User: How does this starting nanobody sit on its target, an EndoU domain-containing protein from Bacillus cereus?

Nanobody: QVQLVETGGGLVQTGGSLRLSCKASGRTSDIATMGWFRQAPGKERDFVAKIRWINGYTTYADSVKGRFTISRDNASNMVYLLMNNLKPEDTAVYYCAAKDYSSPYYVYSDDYNYWGQGTQVTVSS

Target: MRRNRLIGFELEIKVLQVCEVNPENGVYRAKVKVGDQVKGAPSTFFPNDWSRTEVLKAIEEAYGNARFQAGSSNAYIGVTSNGMKIRMFLTPNRKIILAFPIYKR

Co-folded model of the target and the binder:
């Protein structure tokens, strides 16, 4: 089972159409199919050229400074040394469920 | 479909230099990343260098940092690998590779969509 930018969850994700790519850092948004279902809104991805190791390192950096988002149940935002913001959803014991970069125009 | 053709391999002495070229053709508009990999006989294919197409950002394997330079020419869809201060351990078949946006999954560092046929680089003592 393959994993994509997420920790602890694996889904088969296929890119149907790239909507936009940030030319400064390579974060991109694309319409996707998850399994057999076309997702209604575009998803945000880490740069296409990143390996799994690069993704995990970025998540670890952001986790180290992540701050709770007021008004959410379990969302946190952290920042990598290069300024990439990452939204993370954590369990009560601070295990990462999901992590996505935040697209910034 | 994208086709990749490498040129520029050959025999060179230790300490020498060589420049590899890779021409991309076909449906090149969706290329996100291009890179170089190498494989010595009986060994796994190793990452060498990659370049992010949209902004030219480069990444190198530690073993080649400071000696190798990846570059691109967007207008011609060319990628180059300049190899300086070559060592016998650099002896391998070198492959050009490209990745489009079709799959966001990365299991291994060399999980690329398109591959060239390879060009031999041999570094003699």
């Amino acid at each position: 089972m393959r994993r994509n930018r997420l920790i602890g969850f694996e889904l088969e994700i296929k890119v149907l159409q790239v909507c936009e790519v940030n030319p400064e850092n390579g974060v991109y948004r694309a319409k996707v199919k998850v399994g057999d279902q076309v997702k209604g809104a575009p998803s945000t991805f880490f740069p296409n050229d990143w390996s799994r190791t690069e993704v995990l390192k970025a998540i670890e950096e952001a986790y180290g400074n992540a701050r709770f988002q007021a008004g959410s149940s379990n969302a946190y935002i952290g920042v990598t040394s290069n300024g990439m913001k990452i939204r993370m959803f954590l369990t009560p014991n601070r295990k990462i469920i999901l992590a996505f970069p935040i697209y910034k125009r | 479909q994208v086709q990749l053709v490498e040129t520029g391999g050959g025999l060179v002495q230790t300490g020498g230099s060589l420049r590899l070229s890779c021409k991309a053709s076909g449906r090149t508009s969706d290329i996100a990343t291009m890179g170089w990999f190498r494989q010595a006989p009986g060994k796994e294919r190793d990452f060498v260098a990659k370049i992010r197409w949209i902004n030219g950002y480069t990444t190198y394997a530690d073993s080649v940092k400071g000696r190798f330079t990846i570059s691109r020419d967007n207008a011609s869809n060319m990628v180059y690998l300049l190899m300086n201060n070559l060592k016998p351990e650099d002896t391998a078949v070198y492959y050009c590779a490209a990745k489009d946006y079709s799959s966001p999954y990365y299991v291994y560092s060399d999980d690329y969509n398109y591959w060239g046929q390879g060009t031999q680089v041999t570094v003699s003592s």

Reply: All structures and outcomes here are computed predictions, with no assay behind them. Numbering is sequential along each chain, not by an antibody scheme.

All three binding loops converge around target Asn48 and Asp49. In CDR1, binder Thr33 hydrogen-bonds to that asparagine. In CDR2, binder Lys50 and Arg52 form salt bridges with target Glu54 and Asp49, respectively. In CDR3, binder Tyr101 rests against target Val18, Tyr28 and Asn48, while Ser102, Pro104 and Tyr105 follow the target strand containing Ile13 and Val15.

User: What does the binder edit Tyr101→Asp do?

Reply: It removes the ring lying against target Val18, Tyr28 and Asn48, and is predicted to impair binding severely. The mutant has no reliable pose. A small, charged side chain probably cannot replace a ring on this largely nonpolar patch.

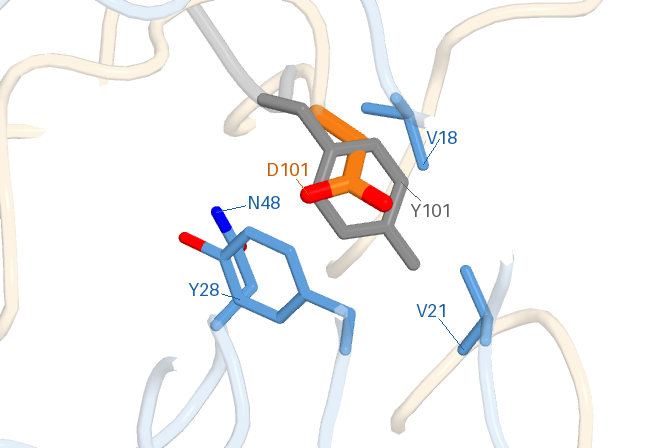
Binder Tyr101→Asp is overlaid on the parent pose, with the old side chain gray, the new one orange, and target Val18, Val21, Tyr28 and Asn48 blue. These views use one predicted model apiece and draw its polar contacts as dashes; only those that persist from model to model count as bonds in the text.

User: What about Asp100→Glu?

Reply: Binder Asp100 hydrogen-bonds through its backbone to target Asn48. The modelled interface improves, and this mutant becomes the parent sequence.

Glu100 only grazes that asparagine, and the pose shifts. Binder Arg52 now meets target Pro47, and binder Tyr106 hydrogen-bonds to target Glu12. Binder Ser102 trades its bond to target Val15 for one to the Leu16 backbone, while binder Pro104 leaves target Val15 and Phe45. The benefit may come from this rearrangement more than from glutamate's own contacts.

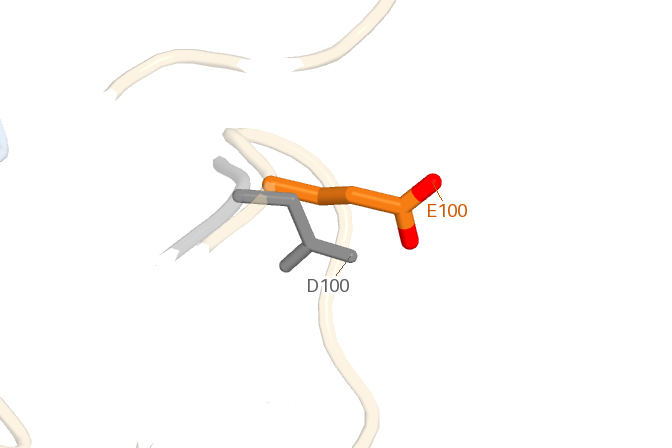
Binder Asp100→Glu is shown with no target residue near enough to draw.

User: And Glu100→His at the same position?

Reply: The glutamate has only a glancing contact with target Asn48. Histidine is predicted to improve binding, so the parent sequence now carries His100.

The backbone bond to target Asn48 returns. Binder Ser102 touches target Val15, binder Ser103 pairs backbones with that valine, and the binder's Pro104 backbone bonds to target Lys14. The hydrogen bonds to target Leu16 and Glu12 disappear. Histidine plausibly helps the loop settle along the target strand.

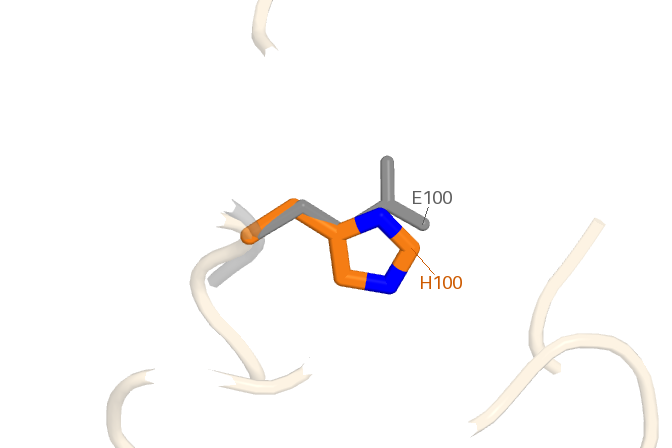
Binder Glu100→His is shown with no target residue within drawing range.

User: How does Ser103→Gly fare?

Reply: Binder Ser103 pairs its backbone with that of target Val15. With glycine, the modelled interface deteriorates sharply. The pose moves and the Gly103 backbone bonds to target Tyr28 instead. Backbone bonds to target Ile13 and Lys14 go, as does binder Tyr106's contact with target Glu12. Glycine's flexibility may let the loop slip out of alignment.

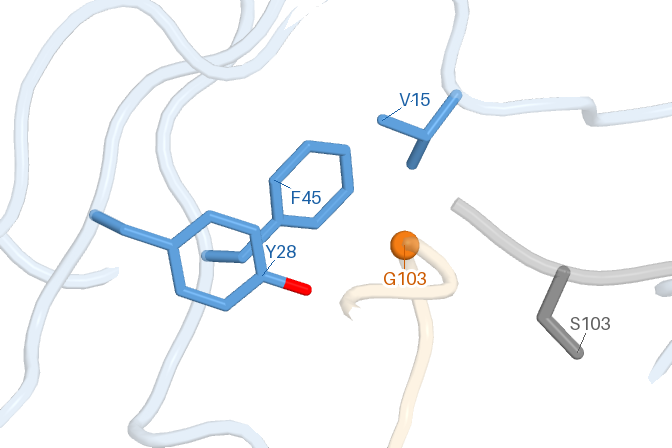
Binder Ser103→Gly appears with target Val15, Tyr28 and Phe45, the parent overlaid on the new pose.

User: What happens with Tyr106→Val?

Reply: Binder Tyr106 lies against target Glu12 and Lys14. The edit is predicted to impair binding greatly. Valine keeps only the Glu12 contact, and binder Pro104 loses its bond to target Lys14. It seems too short to span these long side chains as the ring does.

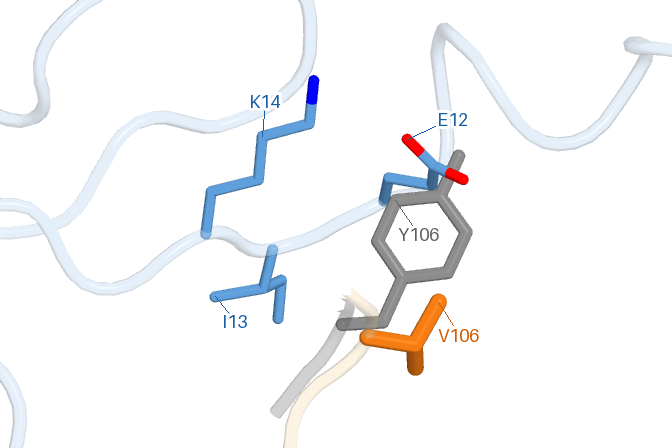
Binder Tyr106→Val is shown beside target Glu12, Ile13 and Lys14.

User: What does Tyr101→Lys do?

Reply: In the parent sequence, binder Tyr101 touches target Val18, Val21, Tyr28 and Asn48. The modelled interface deteriorates severely, leaving no dependable pose. Lysine has a long carbon chain, but its charge and lack of a flat face probably suit this patch poorly.

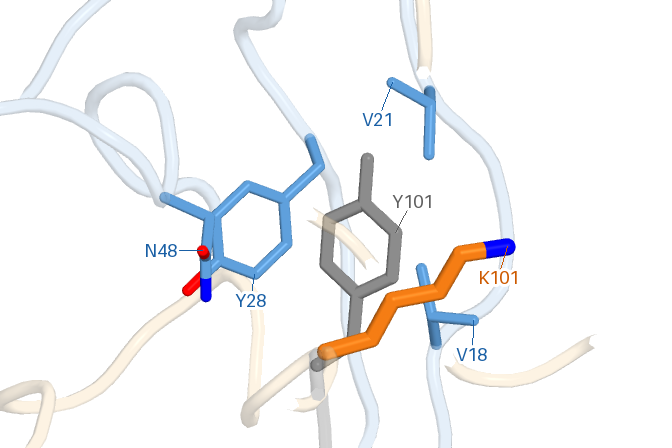
Binder Tyr101→Lys is overlaid on the parent pose near target Val18, Val21, Tyr28 and Asn48.

User: And Val107→Lys?

Reply: Binder Val107 pairs backbones with target Ile13 and nestles among Ile13, Lys14 and Phe45. Lysine is predicted to impair binding heavily. It finds no stable contact, and binder residues 102 to 104 lose interactions with target Val15 and Lys14. Compact, branched valine favors an extended backbone, which likely helps hold this stretch against the strand.

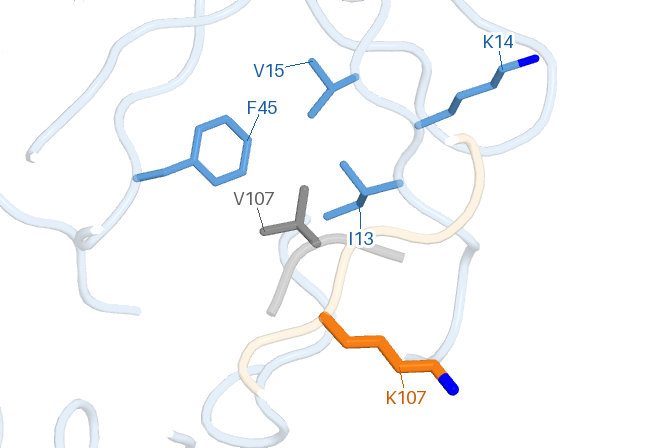
Binder Val107→Lys is shown with target Ile13, Lys14, Val15 and Phe45.

User: How about Tyr101→Trp?

Reply: This enlarges the ring touching target Val18, Val21, Tyr28 and Asn48. The modelled interface deteriorates markedly. Tryptophan reaches the same residues, but binder Ser102 leaves target Val15 and binder Pro104 loses its bond to target Lys14. The extra bulk may displace the neighboring loop, so being aromatic is apparently not enough.

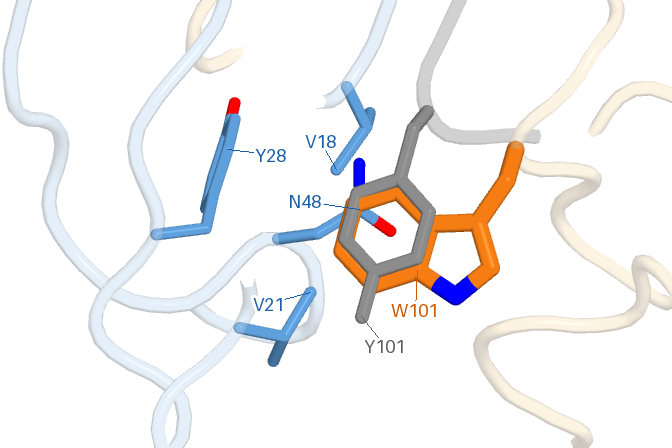
Binder Tyr101→Trp appears among target Val18, Val21, Tyr28 and Asn48.

User: What follows from Tyr108→Leu?

Reply: Binder Tyr108 sits against target Phe9, Phe45, Phe46 and Val55, and hydrogen-bonds to the Phe46 backbone. The edit is predicted to impair binding severely.

In a shifted pose, leucine merely brushes target Arg52. Binder Asp110 reaches target Ser51, but contacts with target Val15 and Pro47 are lost. Leucine is hydrophobic, yet probably needs the ring's reach and hydroxyl to occupy this aromatic cluster.

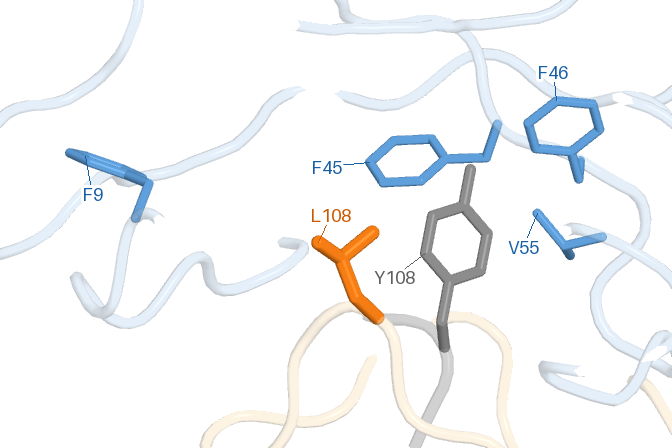
Binder Tyr108→Leu is shown with target Phe9, Phe45, Phe46 and Val55.

User: What about Ser102→Leu?

Reply: Binder Ser102 touches target Val15 and Leu16. The modelled interface deteriorates, though less steeply than in the previous mutant. Leucine retains these partners, binder Tyr106 gains target Ile13, and binder Asp110 bonds to the backbone of target Arg52. However, binder His100 and Ser103 lose their backbone bonds to target Asn48 and Val15. Fitting the larger side chain may distort the loop.

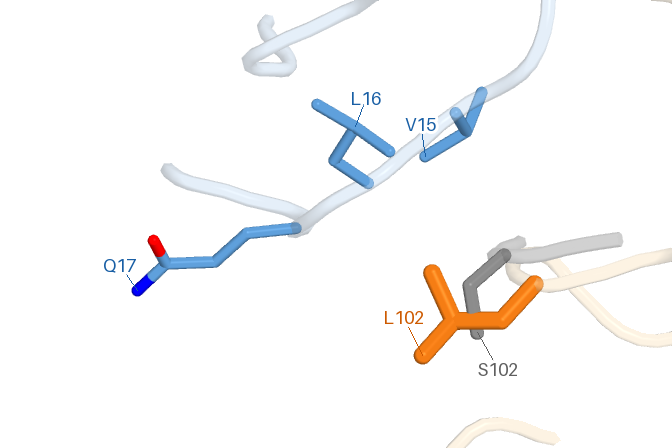
Binder Ser102→Leu appears beside target Val15, Leu16 and Gln17.

User: And Ile54→Pro, in CDR2?

Reply: Binder Ile54 leans on target Val21 and Pro23. Proline is predicted to impair binding greatly, and no trustworthy pose emerges. Its constrained ring could reshape CDR2 while also removing nonpolar contact.

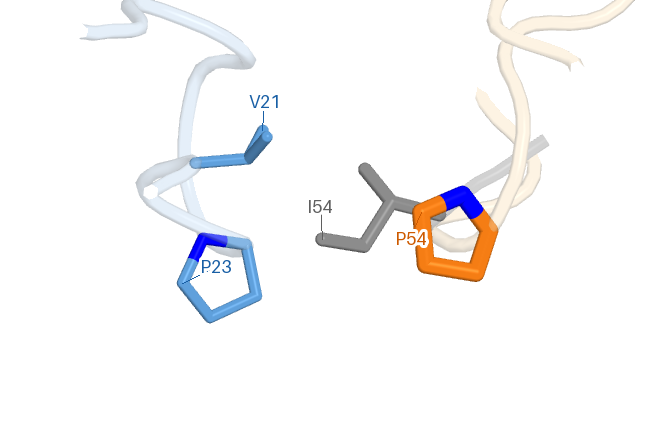
Binder Ile54→Pro is overlaid on the parent pose beside target Val21 and Pro23.

User: How does Tyr108→Val compare with the parent sequence?

Reply: It replaces the ring contacting target Phe9, Phe45, Phe46 and Val55, and the modelled interface deteriorates sharply. Valine touches target Arg2, Arg52 and Val55 but none of the phenylalanines. Binder Asp110 gains contacts with target Ser51 and Arg52, while others with target Val15 and Pro47 vanish. The new contacts apparently cannot make up for vacating the aromatic cluster.

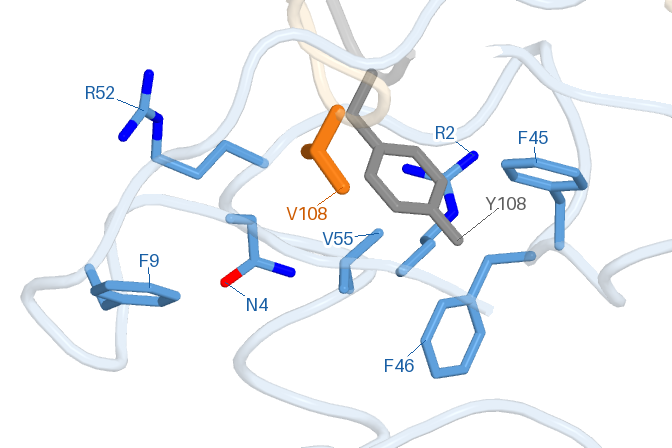
Binder Tyr108→Val is shown with target Arg2, Asn4, Phe9, Phe45, Phe46, Arg52 and Val55.

User: What does Thr33→Val do in CDR1?

Reply: Binder Thr33 hydrogen-bonds to target Asn48 and touches Asp49. Swapping its hydroxyl for a methyl is predicted to impair binding heavily.

Valine keeps the Asp49 contact but cannot make the side-chain hydrogen bond. Binder Lys50 loses its salt bridge to target Glu54, and binder His100 and Ser103 lose their backbone bonds to the target. Since the side chains are similar in shape, the hydroxyl likely helps position the wider interface.

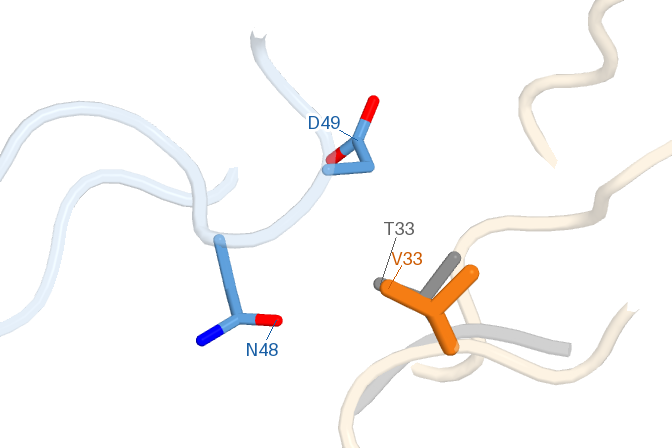
Binder Thr33→Val appears next to target Asn48 and Asp49.

User: And Tyr108→Gln?

Reply: The binder's tyrosine meets the target's phenylalanine cluster and bonds to the Phe46 backbone. With glutamine, the modelled interface deteriorates greatly. It contacts target Arg5 instead, and binder Ser102 and Pro104 lose their hold on target Val15 and Lys14. A flexible amide can hydrogen-bond, but probably offers too little nonpolar surface.

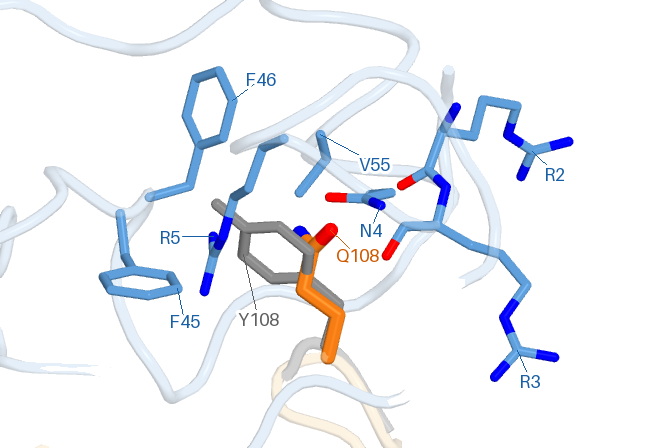
Binder Tyr108→Gln is shown with target Arg2, Arg3, Asn4, Arg5, Phe45, Phe46 and Val55.

User: What happens with Ser102→Asn?

Reply: Binder Ser102 lies beside target Val15 and Leu16. Asparagine is predicted to impair binding severely. It keeps only Val15, and binder Ser103 and Pro104 lose their backbone bonds to the target strand. As with leucine, a larger side chain may crowd the loop, though the contacts do not clearly explain why asparagine fares worse.

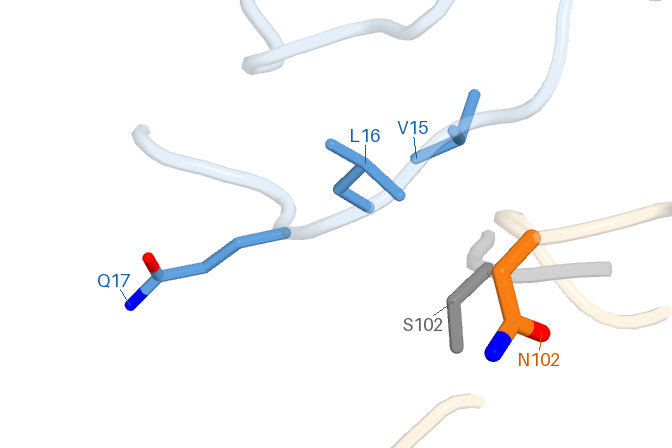
Binder Ser102→Asn appears with target Val15, Leu16 and Gln17.

User: How about Tyr108→Asn?

Reply: A short amide replaces the ring against target Phe9, Phe45, Phe46 and Val55. The modelled interface deteriorates drastically, and the mutant cannot be placed reliably. Asparagine is probably too small and polar for this cluster.

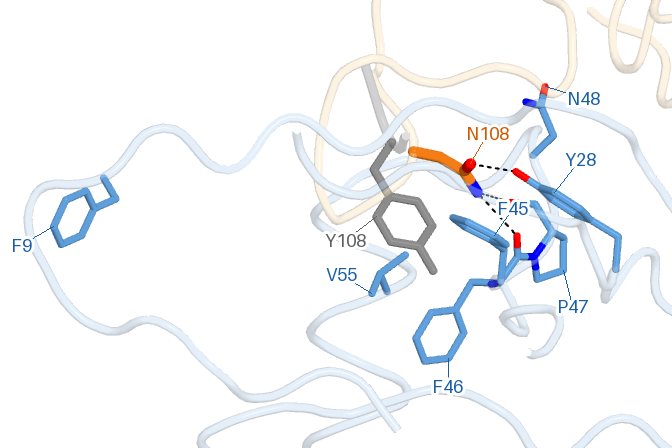
Binder Tyr108→Asn is overlaid on the parent pose with target Phe9, Tyr28, Phe45, Phe46, Pro47, Asn48 and Val55.

User: What does Tyr106→Ser do?

Reply: Binder Tyr106 spans target Glu12 and Lys14. This edit is predicted to impair binding greatly. Serine makes no lasting contact, and binder residues 102 to 104 lose interactions with target Val15 and Lys14. Together with the valine mutant, this suggests that the ring's length and surface matter here.

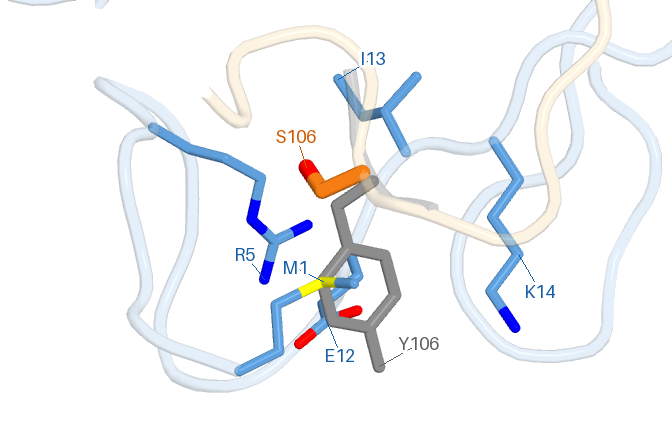
Binder Tyr106→Ser is shown with target Met1, Arg5, Glu12, Ile13 and Lys14.

User: Which design comes out best overall?

Reply: It is the starting nanobody with Asp100→His, reached by way of glutamate. It is predicted to improve binding greatly over the start, with moderate confidence in the modelled interface.

Final sequence: QVQLVETGGGLVQTGGSLRLSCKASGRTSDIATMGWFRQAPGKERDFVAKIRWINGYTTYADSVKGRFTISRDNASNMVYLLMNNLKPEDTAVYYCAAKHYSSPYYVYSDDYNYWGQGTQVTVSS

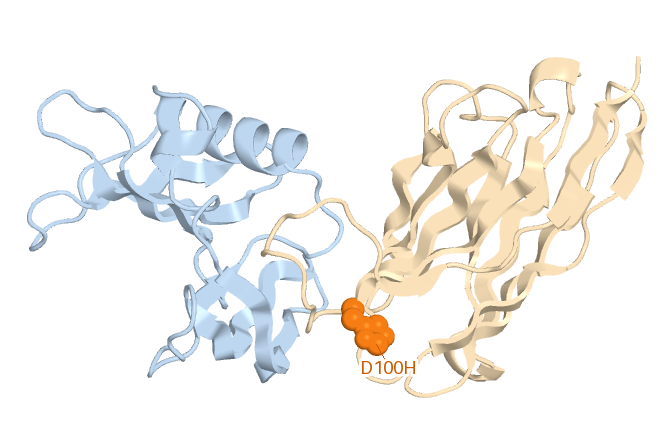
The whole final complex shows the target in pale blue, the binder in pale orange and the Asp100→His side chain as orange spheres.

User: What does this target want from a binder?

Reply: The predictions favor a CDR3 whose backbone bonds along target Ile13 to Val15. At binder position 100, histidine does better than either acidic residue, apparently by helping to seat the loop. Along that stretch they favor small Ser102 over leucine or asparagine, Ser103 over flexible glycine, and compact Val107 over lysine.

They also favor the binder's tyrosines: Tyr101 on the patch around target Val18 and Tyr28, Tyr106 across target Glu12 and Lys14, and Tyr108 among target Phe9, Phe45 and Phe46. That argues against charge or a larger ring at 101, and against smaller, nonaromatic residues at 106 and 108.

Outside CDR3, the modelled interface retains the salt bridges of binder Lys50 and Arg52, though no edit tests those residues. The predictions favor keeping binder Thr33's hydroxyl for target Asn48, and nonpolar binder Ile54, rather than proline, against target Val21 and Pro23.